Designing a minibinder against a bacterial DinB-like protein

Our target is a bacterial DinB-like domain-containing protein, with this sequence: MSQRVDDIVKRFRSLSDEVIAFVESLSDEDWTRVCEWEQWTVGVTARHLGAGHFAIFSMTDMIVRGEELPQLTMDQVNEMSKEDARAHADCTKEEALEYLRTNSARMAEFISALSDDDLDRKSHMPAFGGEFTSEQFMEFIIFENAVQHFNSMKAAVAI

Our binder starts as: SEEEKERIFEFLEEMRESLEEIKEEEDTEFTRTLLEMVDDVIENFDEYVKKKNFKAKILLLAIRFSSVSSDYELTSAFFDLWDSFDFNF

Predicted complex (target, then binder):
């Protein structure tokens, strides 16, 4: 495992452990509070992190393999996220934790198996401004957007 | 393989059936559009299988389906199936 890969794995494990611990600590009242940015409950947002962001290894693997990604626009990504939140408005804490635990383990295992060449593999998608590397893709989805959701949940429960 | 193609086709049919039920309970443009996309792939399956972007197309359908479906067993089974295939047809 290269130092680049090792650093990414450590960053991800630290983030995922913190998110999982935070979600485990939520009360029933916390669960129903609304995240201002997303306009979703804390519970829906937690599920979104686990089922969506922590599952990004499937698309990242396509980049690493040189396979064409779905050519999504940002409007399409937002439409899917909005529909996902609506359809799963009644998700449970246990459901969200199952996604978070399972997919974080899969994501950490995926990152650990990458090489530096894998990190530099390029792809493209309209939603993310054209061309990017697999490392940039993970940085955006996990360490920027997922962290933004995490911070939004923390703010919502801080009252 | 032909077995892989058959399993993907069967999953698309299950997806269509589920979407018809979802649409019947709540008819949204998102669900109607997805159902049309799934119908098109089913009706033209032999043509879609030959395309370079077939894997990406199937993944797109699965992600859209998981966005509207409450059936986590069906969506989970698909992603297990998708991960197991090399998409060489």
């Amino acid at each position: 495992m290269s130092q680049r890969v090792d650093d990414i794995v450590k960053r991800f494990r630290s983030l995922s452990d913190e998110v999982i611990a935070f979600v485990e600590s939520l009360s029933d009242e916390d669960w129903t509070r609304v995240c201002e940015w997303e306009q979703w409950t804390v519970g829906v947002t937690a599920r979104h992190l686990g089922a969506g962001h922590f599952a990004i290894f499937s698309m990242t693997d396509m980049i690493v393999r040189g396979e064409e990604l779905p050519q999504l626009t940002m409007d399409q990504v937002n439409e899917m996220s909005k529909e996902d939140a609506r359809a799963h408005a009644d998700c449970t804490k246990e459901e969200a934790l199952e996604y978070l635990r399972t997919n974080s383990a899969r994501m950490a295992e995926f990152i650990s198996a990458l090489s530096d060449d894998d990190l530099d593999r390029k792809s493209h998608m309209p939603a993310f401004g054209g061309e990017f590397t697999s490392e940039q893709f993970m940085e955006f989805i996990i360490f920027e957007n997922a962290v933004q959701h995490f911070n939004s949940m923390k703010a919502a429960v801080a009252i | 393989s032909e077995e892989e193609k058959e399993r993907i086709f069967e999953f698309l049919e299950e997806m269509r059936e589920s979407l018809e039920e979802i649409k019947e309970e709540e008819d949204t443009e998102f669900t109607r559009t997805l159902l049309e996309m799934v119908d098109d792939v089913i009706e033209n399956f032999d043509e879609y299988v030959k395309k370079k972007n077939f894997k990406a197309k199937i993944l797109l359908l699965a992600i859209r389906f998981s966005s509207v479906s409450s059936d986590y067993e069906l969506t989970s089974a698909f992603f297990d199936l998708w991960d197991s295939f090399d998409f060489n047809f």

Every structure here is modelled, and every verdict on binding is a prediction from those models, not a measurement.

We begin by mutating the binder's phenylalanine 79 to tyrosine, in helix 4, where it has no steady target contact. The variant is predicted to bind better. Tyr79 and its neighbor Phe78 now both rest on the target's Phe54, suggesting an aromatic cluster. This becomes the template, our best design so far.

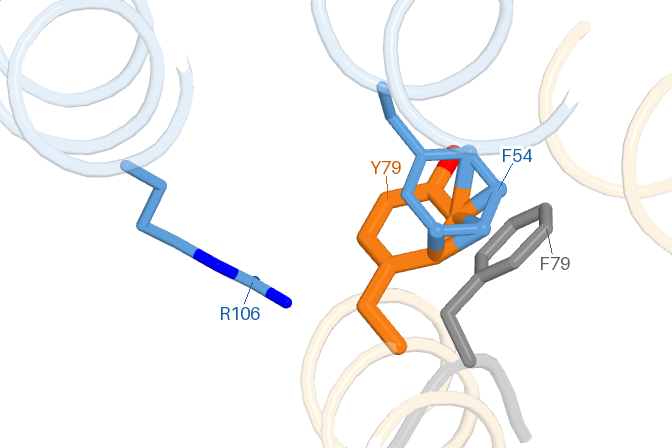
Phenylalanine 79 to tyrosine near the target's Phe54 and Arg106, with the old side chain gray, the new one orange and target residues blue. These views use one predicted model apiece and draw its polar contacts as dashes; the text follows the consensus of the predictions, so the two can differ.

Next is asparagine 53 to lysine, at a loop position that grazes the target's Glu68. The mutation is a predicted loss for binding. The model cannot place the binder reliably, so contacts offer no explanation, and we keep asparagine.

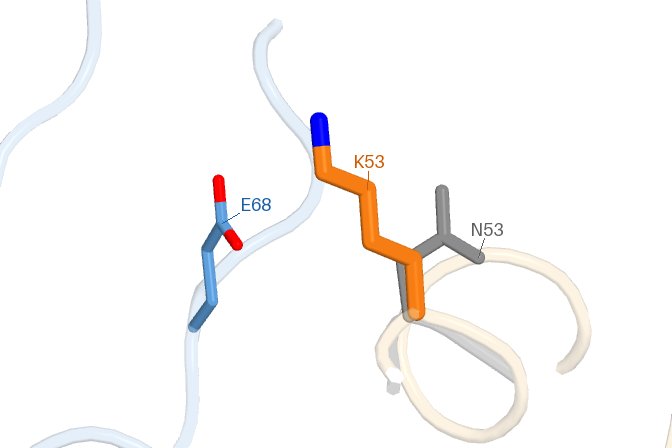
Asparagine 53 to lysine, beside the target's Glu68.

Now take tyrosine 72 to arginine, in helix 4, where the ring lies against the target's Glu98 and Tyr99. In the prediction, this binder outperforms the template. Arg72 lies along Glu95 and Tyr99 and forms a salt bridge with Glu98, while the binder's Trp82 gains a hydrogen bond to the target's Ser58. A flexible, polar chain may suit this patch better than a ring. We carry it forward.

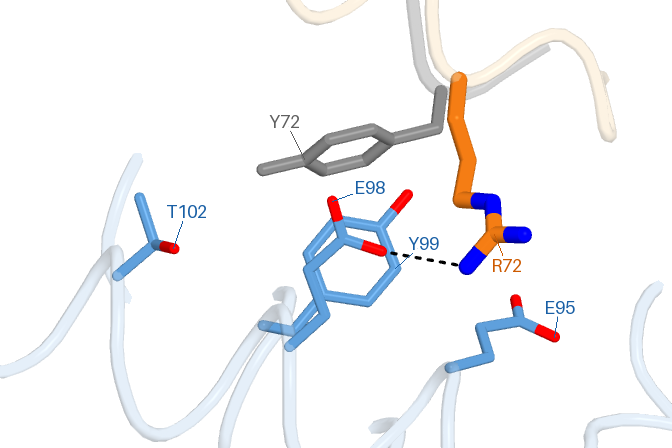
Tyrosine 72 to arginine, with the target's Glu95, Glu98, Tyr99 and Thr102.

In helix 3, we mutate serine 67 to isoleucine; the serine touches the target's Asp84. The variant is expected to bind about equally. Ile67 reaches Met80, Glu83 and Asp84 and makes a backbone hydrogen bond to His88, but the binder's Ile63, Val68 and Ser69 each give up a contact there. The exchange seems to cancel out, and serine stays.

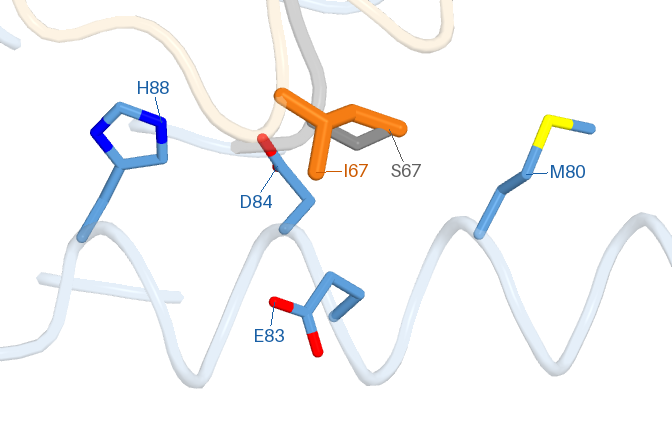
Serine 67 to isoleucine, with the target's Met80, Glu83, Asp84 and His88.

The next step is serine 76 to glutamate, at a helix 4 position with no steady contact. It is predicted to be binding-neutral. Glu76 forms a salt bridge with the target's Arg106, but an exposed ion pair may barely repay the cost of shedding water. The template stands.

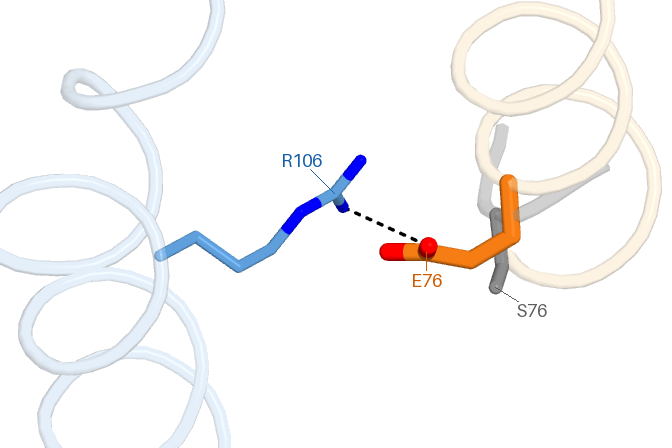
Serine 76 to glutamate, near the target's Arg106.

Here we combine alanine 56 to leucine, phenylalanine 78 to valine and tyrosine 79 to glutamine. The alanine sits against the target's Pro70, and both rings against Phe54. As modelled, the binder falls far short of the template, with no trustworthy pose. Crowding at Pro70 or losing the aromatic cluster could be responsible, but we cannot separate them. We keep none.

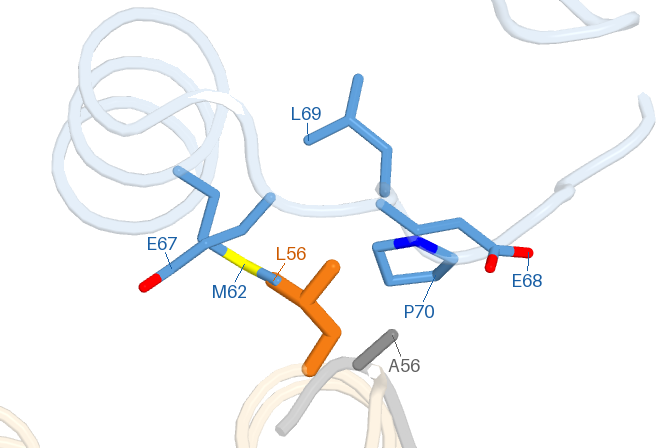
Alanine 56 to leucine, laid onto the earlier design's pose, with the target's Met62 and Glu67 through Pro70.

We now pair glutamate 4 to glutamine, in helix 1 and without steady contact, with leucine 60 to glutamate, in helix 3 and just brushing the target's Leu72. The variant is predicted to bind far better. Gln4 still has no partner, whereas Glu60 settles against Leu72 and the binder's Ala56 reaches the target's Leu69. Meanwhile, the binder's Ile63 leaves Met80, and its Arg64 loses a salt bridge to Glu79. Helix 3 may be seated better, though neither mutation is tested alone and the contacts hardly explain so large a gain. Both enter the template.

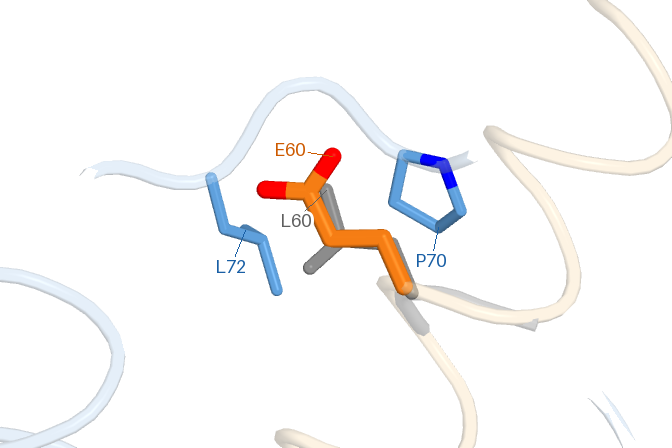
Leucine 60 to glutamate, with the target's Pro70 and Leu72.

On this template we revisit serine 76 to glutamate, the serine still lacking a steady partner. The mutation is again binding-neutral in the prediction. This time glutamate finds no partner either, and the binder's Val68 slips off the target's Glu83. Position 76 seems to matter little, and we leave it alone.

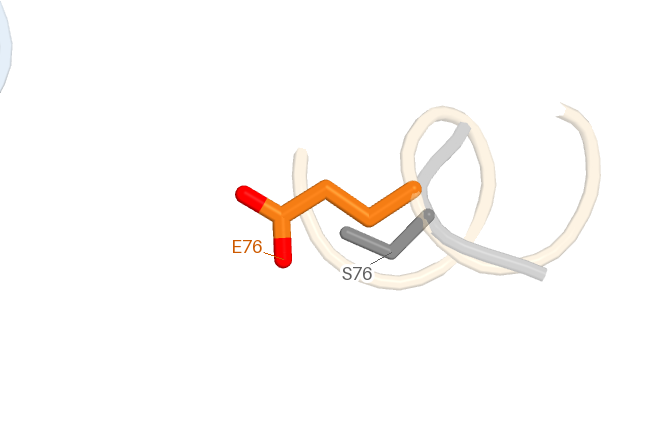
Serine 76 to glutamate, with no target residue close enough to draw.

We also return to asparagine 53 to lysine, where the asparagine still just touches the target's Glu68. The binder is predicted to underperform the template. Lys53 does pack against Glu68 and form a salt bridge, but the binder's Ala56 loses the target's Leu69. Lysine may disturb how this loop sits, which would fit both attempts. Asparagine stays.

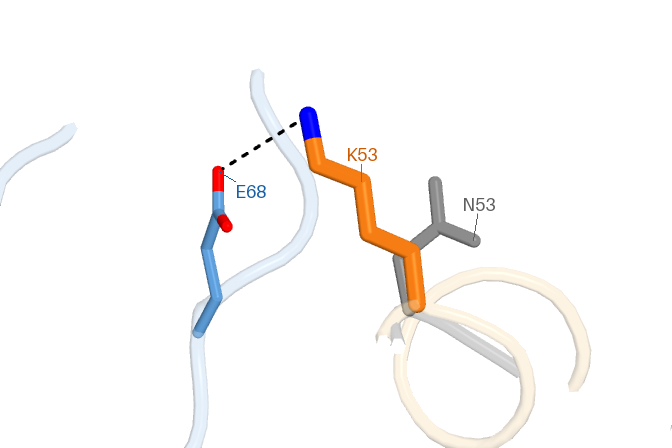
Asparagine 53 to lysine, next to the target's Glu68.

Consider serine 67 to isoleucine again, with the serine now hydrogen-bonding to the backbone of the target's Met80 as well as touching Asp84. The variant is predicted to bind worse. Ile67 makes the same contacts as before, and the binder's Leu59 gains the target's Met59, but the binder's Phe30, Val68 and Ser69 each lose a contact. Isoleucine also cannot replace the hydroxyl's hydrogen bond, which may be why a formerly even exchange now costs something. We keep serine.

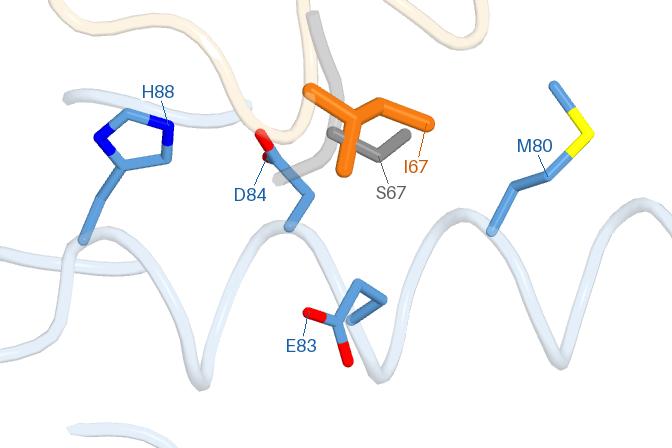
Serine 67 to isoleucine, among the target's Met80, Glu83, Asp84 and His88.

Then comes arginine 64 to glutamate, in helix 3, where arginine lies against the target's Met80. This is a large predicted loss for binding, and no reliable pose emerges. The target's Glu79, an earlier partner of this arginine, is nearby, so charge repulsion is a plausible cause. We set it aside.

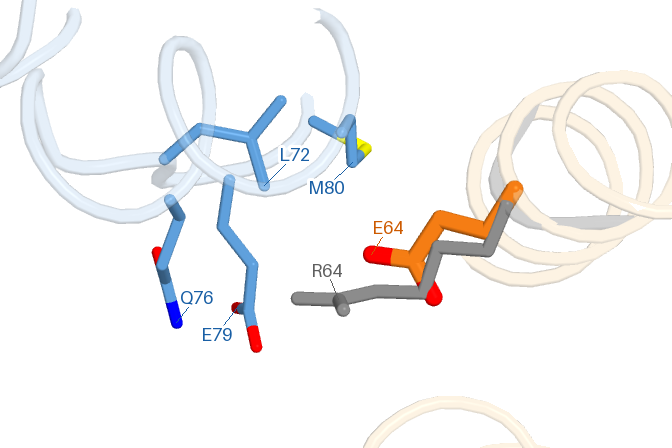
Arginine 64 to glutamate, laid onto the earlier design's pose, with the target's Leu72, Gln76, Glu79 and Met80.

At the same site we try arginine 64 to methionine, again replacing the chain that rests on Met80. In the model, the binder underperforms the template. Met64 preserves that contact and the binder's Ile63 regains Met80, while its Val68 loses Glu83. Packing alone seems insufficient: a neutral chain is worse and a negative one far worse, suggesting that positive charge matters. Arginine stays.

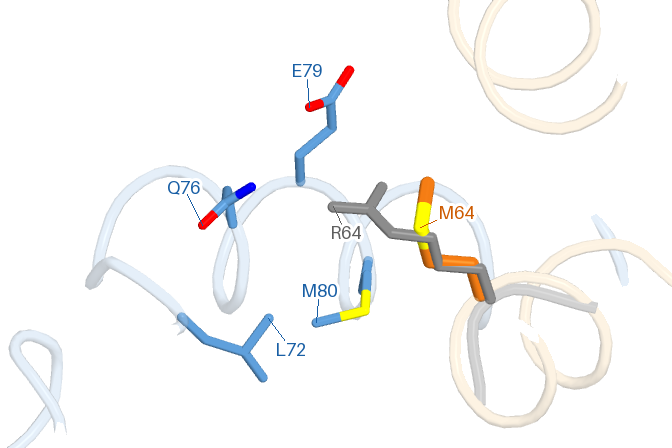
Arginine 64 to methionine, with the target's Leu72, Gln76, Glu79 and Met80.

This step combines lysine 55 to glutamate, isoleucine 63 to valine and tyrosine 79 to serine. On the target, the lysine touches Met62 and forms a salt bridge with Glu67, though close to the positive Arg65; the isoleucine touches Ala55, and the tyrosine Phe54. The variant is expected to bind far worse, and its placement is uncertain. Reversing a charge and trimming two packing side chains could each hurt, so we can blame no single mutation. The template is unchanged.

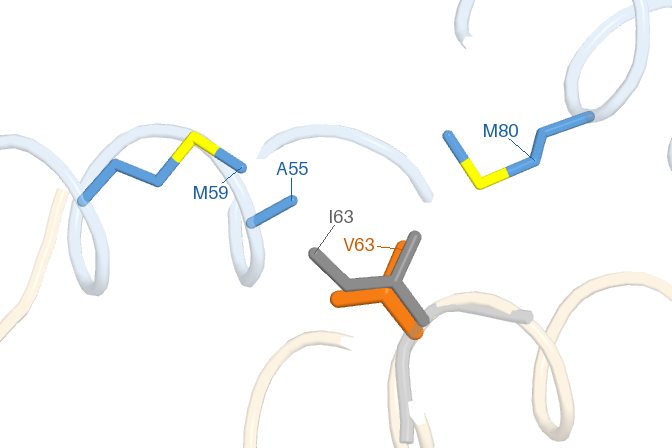
Isoleucine 63 to valine, laid onto the earlier design's pose, with the target's Ala55, Met59 and Met80.

Next we make glutamate 26 to aspartate, tryptophan 82 to phenylalanine and phenylalanine 85 to valine. The loop glutamate pairs with the target's Arg86, the helix 4 tryptophan touches Phe54 and hydrogen-bonds to Ser58, and the loop phenylalanine has no steady contact. Together they are a predicted gain for binding. Asp26 keeps the salt bridge despite nearing the target's negative Glu83, Phe82 fits against Ser58 and Met62, and Val85 stays unengaged. The binder's Ile63, Ser67 and Tyr79 pick up Met80, Glu83 and Ala55, respectively. The smaller ring may allow a closer fit, but the credit belongs to the set, which we adopt.

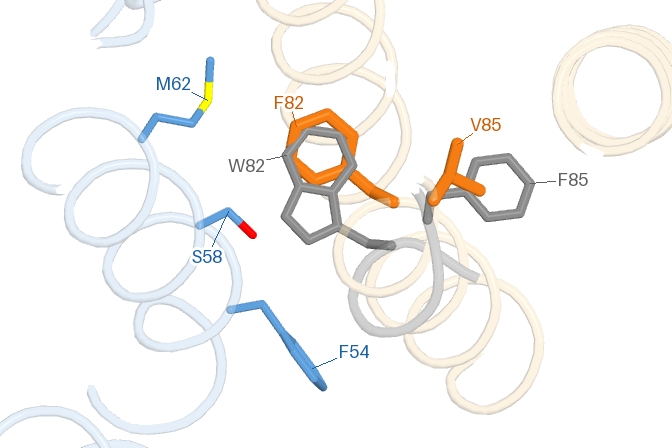
Tryptophan 82 to phenylalanine and phenylalanine 85 to valine, with the target's Phe54, Ser58 and Met62.

In helix 3 we try lysine 55 to tyrosine with leucine 59 to tyrosine. The lysine contacts the target's Met62 and Glu67, and the leucine nestles among Ser58, Met59 and Pro70. The binder is predicted to trail the template badly, with no dependable pose. The rings may be too bulky, and tyrosine cannot supply the salt bridge to Glu67. We keep neither.

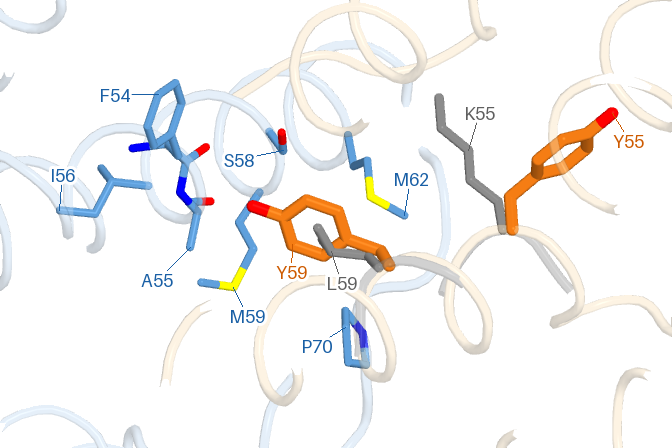
Leucine 59 to tyrosine and lysine 55 to tyrosine, laid onto the earlier design's pose, with target residues including Ser58, Met59, Met62 and Pro70.

We turn to phenylalanine 30 to tyrosine, in helix 2, with aspartate 83 to serine, in helix 4. The ring covers the target's Glu79, Met80 and Glu83; the aspartate touches Phe57, hydrogen-bonds to Ser58 and pairs with Arg106. The variant is predicted to bind about equally. Tyr30 keeps the ring's contacts, Ser83 only skims Phe54, and the contacts just gained by the binder's Ile63, Ser67 and Tyr79 disappear. Why this costs so little is unclear, and the template stands.

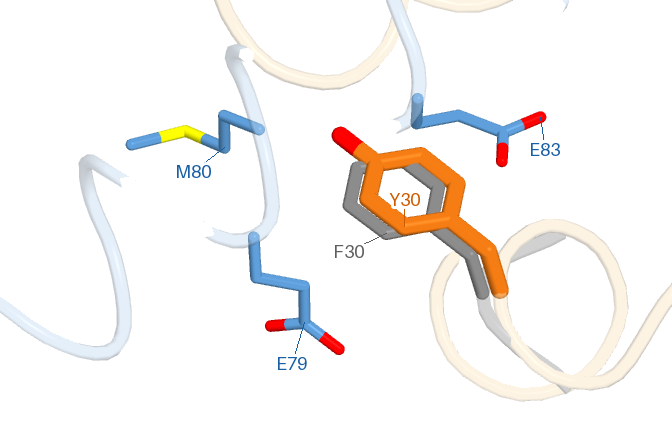
Phenylalanine 30 to tyrosine, with the target's Glu79, Met80 and Glu83.

Back in the loop, we mutate asparagine 53 to tyrosine, where asparagine grazes the target's Glu68. We get a binding-neutral prediction. Tyrosine makes equally little contact, so size alone is unlikely to explain lysine's trouble here. We retain asparagine.

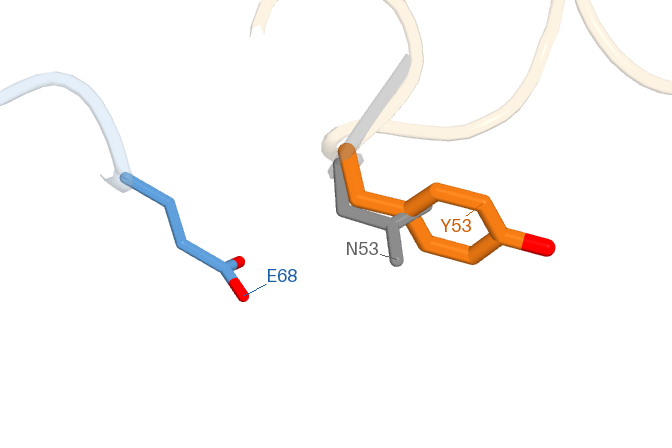
Asparagine 53 to tyrosine, beside the target's Glu68.

Now take arginine 72 to glutamate. The arginine lies on the target's Glu95 and Tyr99, no longer bridging to Glu98. As modelled, the binder performs like the template. Glu72 sits near the like-charged Glu95, but packs against Tyr99 and hydrogen-bonds to it, perhaps compensating. Positive charge therefore seems dispensable here, though we keep arginine.

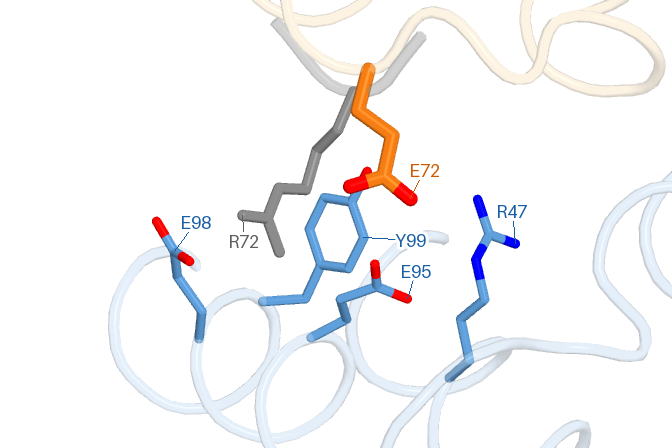
Arginine 72 to glutamate, with the target's Arg47, Glu95, Glu98 and Tyr99.

Our best design carries Gln4, Asp26, Glu60, Arg72, Tyr79, Phe82 and Val85. It has a confidently modelled interface and is predicted to bind far better than the start: SEEQKERIFEFLEEMRESLEEIKEEDDTEFTRTLLEMVDDVIENFDEYVKKKNFKAKILELAIRFSSVSSDRELTSAFYDLFDSVDFNF

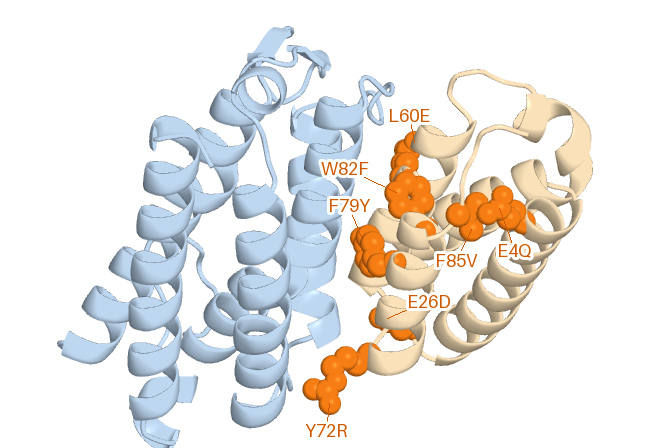
The whole final complex, with the target pale blue, the binder pale orange and side chains that differ from the start as orange spheres.

So what does this target want? The predictions favor a snug helix 3, with the binder's small Ala56 and aliphatic Leu59 against the target's Pro70, Ile63 against Ala55 and Met80, and Glu60 against Leu72. They favor a positive side chain at binder position 64, near the target's Glu79, and a small hydrogen-bonding one at 67. The binder's Tyr79 and Phe82 supply rings for the patch around Phe54 and Met62, and its Phe30 covers Met80. The favored design also pairs its Lys55 with the target's Glu67 and an acid at 26 with Arg86, while position 72 accepts a flexible chain of either charge against Tyr99.

The predictions argue against lysine at binder position 53, isoleucine at 67, and glutamate or methionine at 64. They also caution against adding bulk at 56 or 59, replacing Lys55 or removing the rings at 78 and 79, although those changes appear only in combinations. And a new salt bridge, as at 53 or 76, is no guarantee of better predicted binding.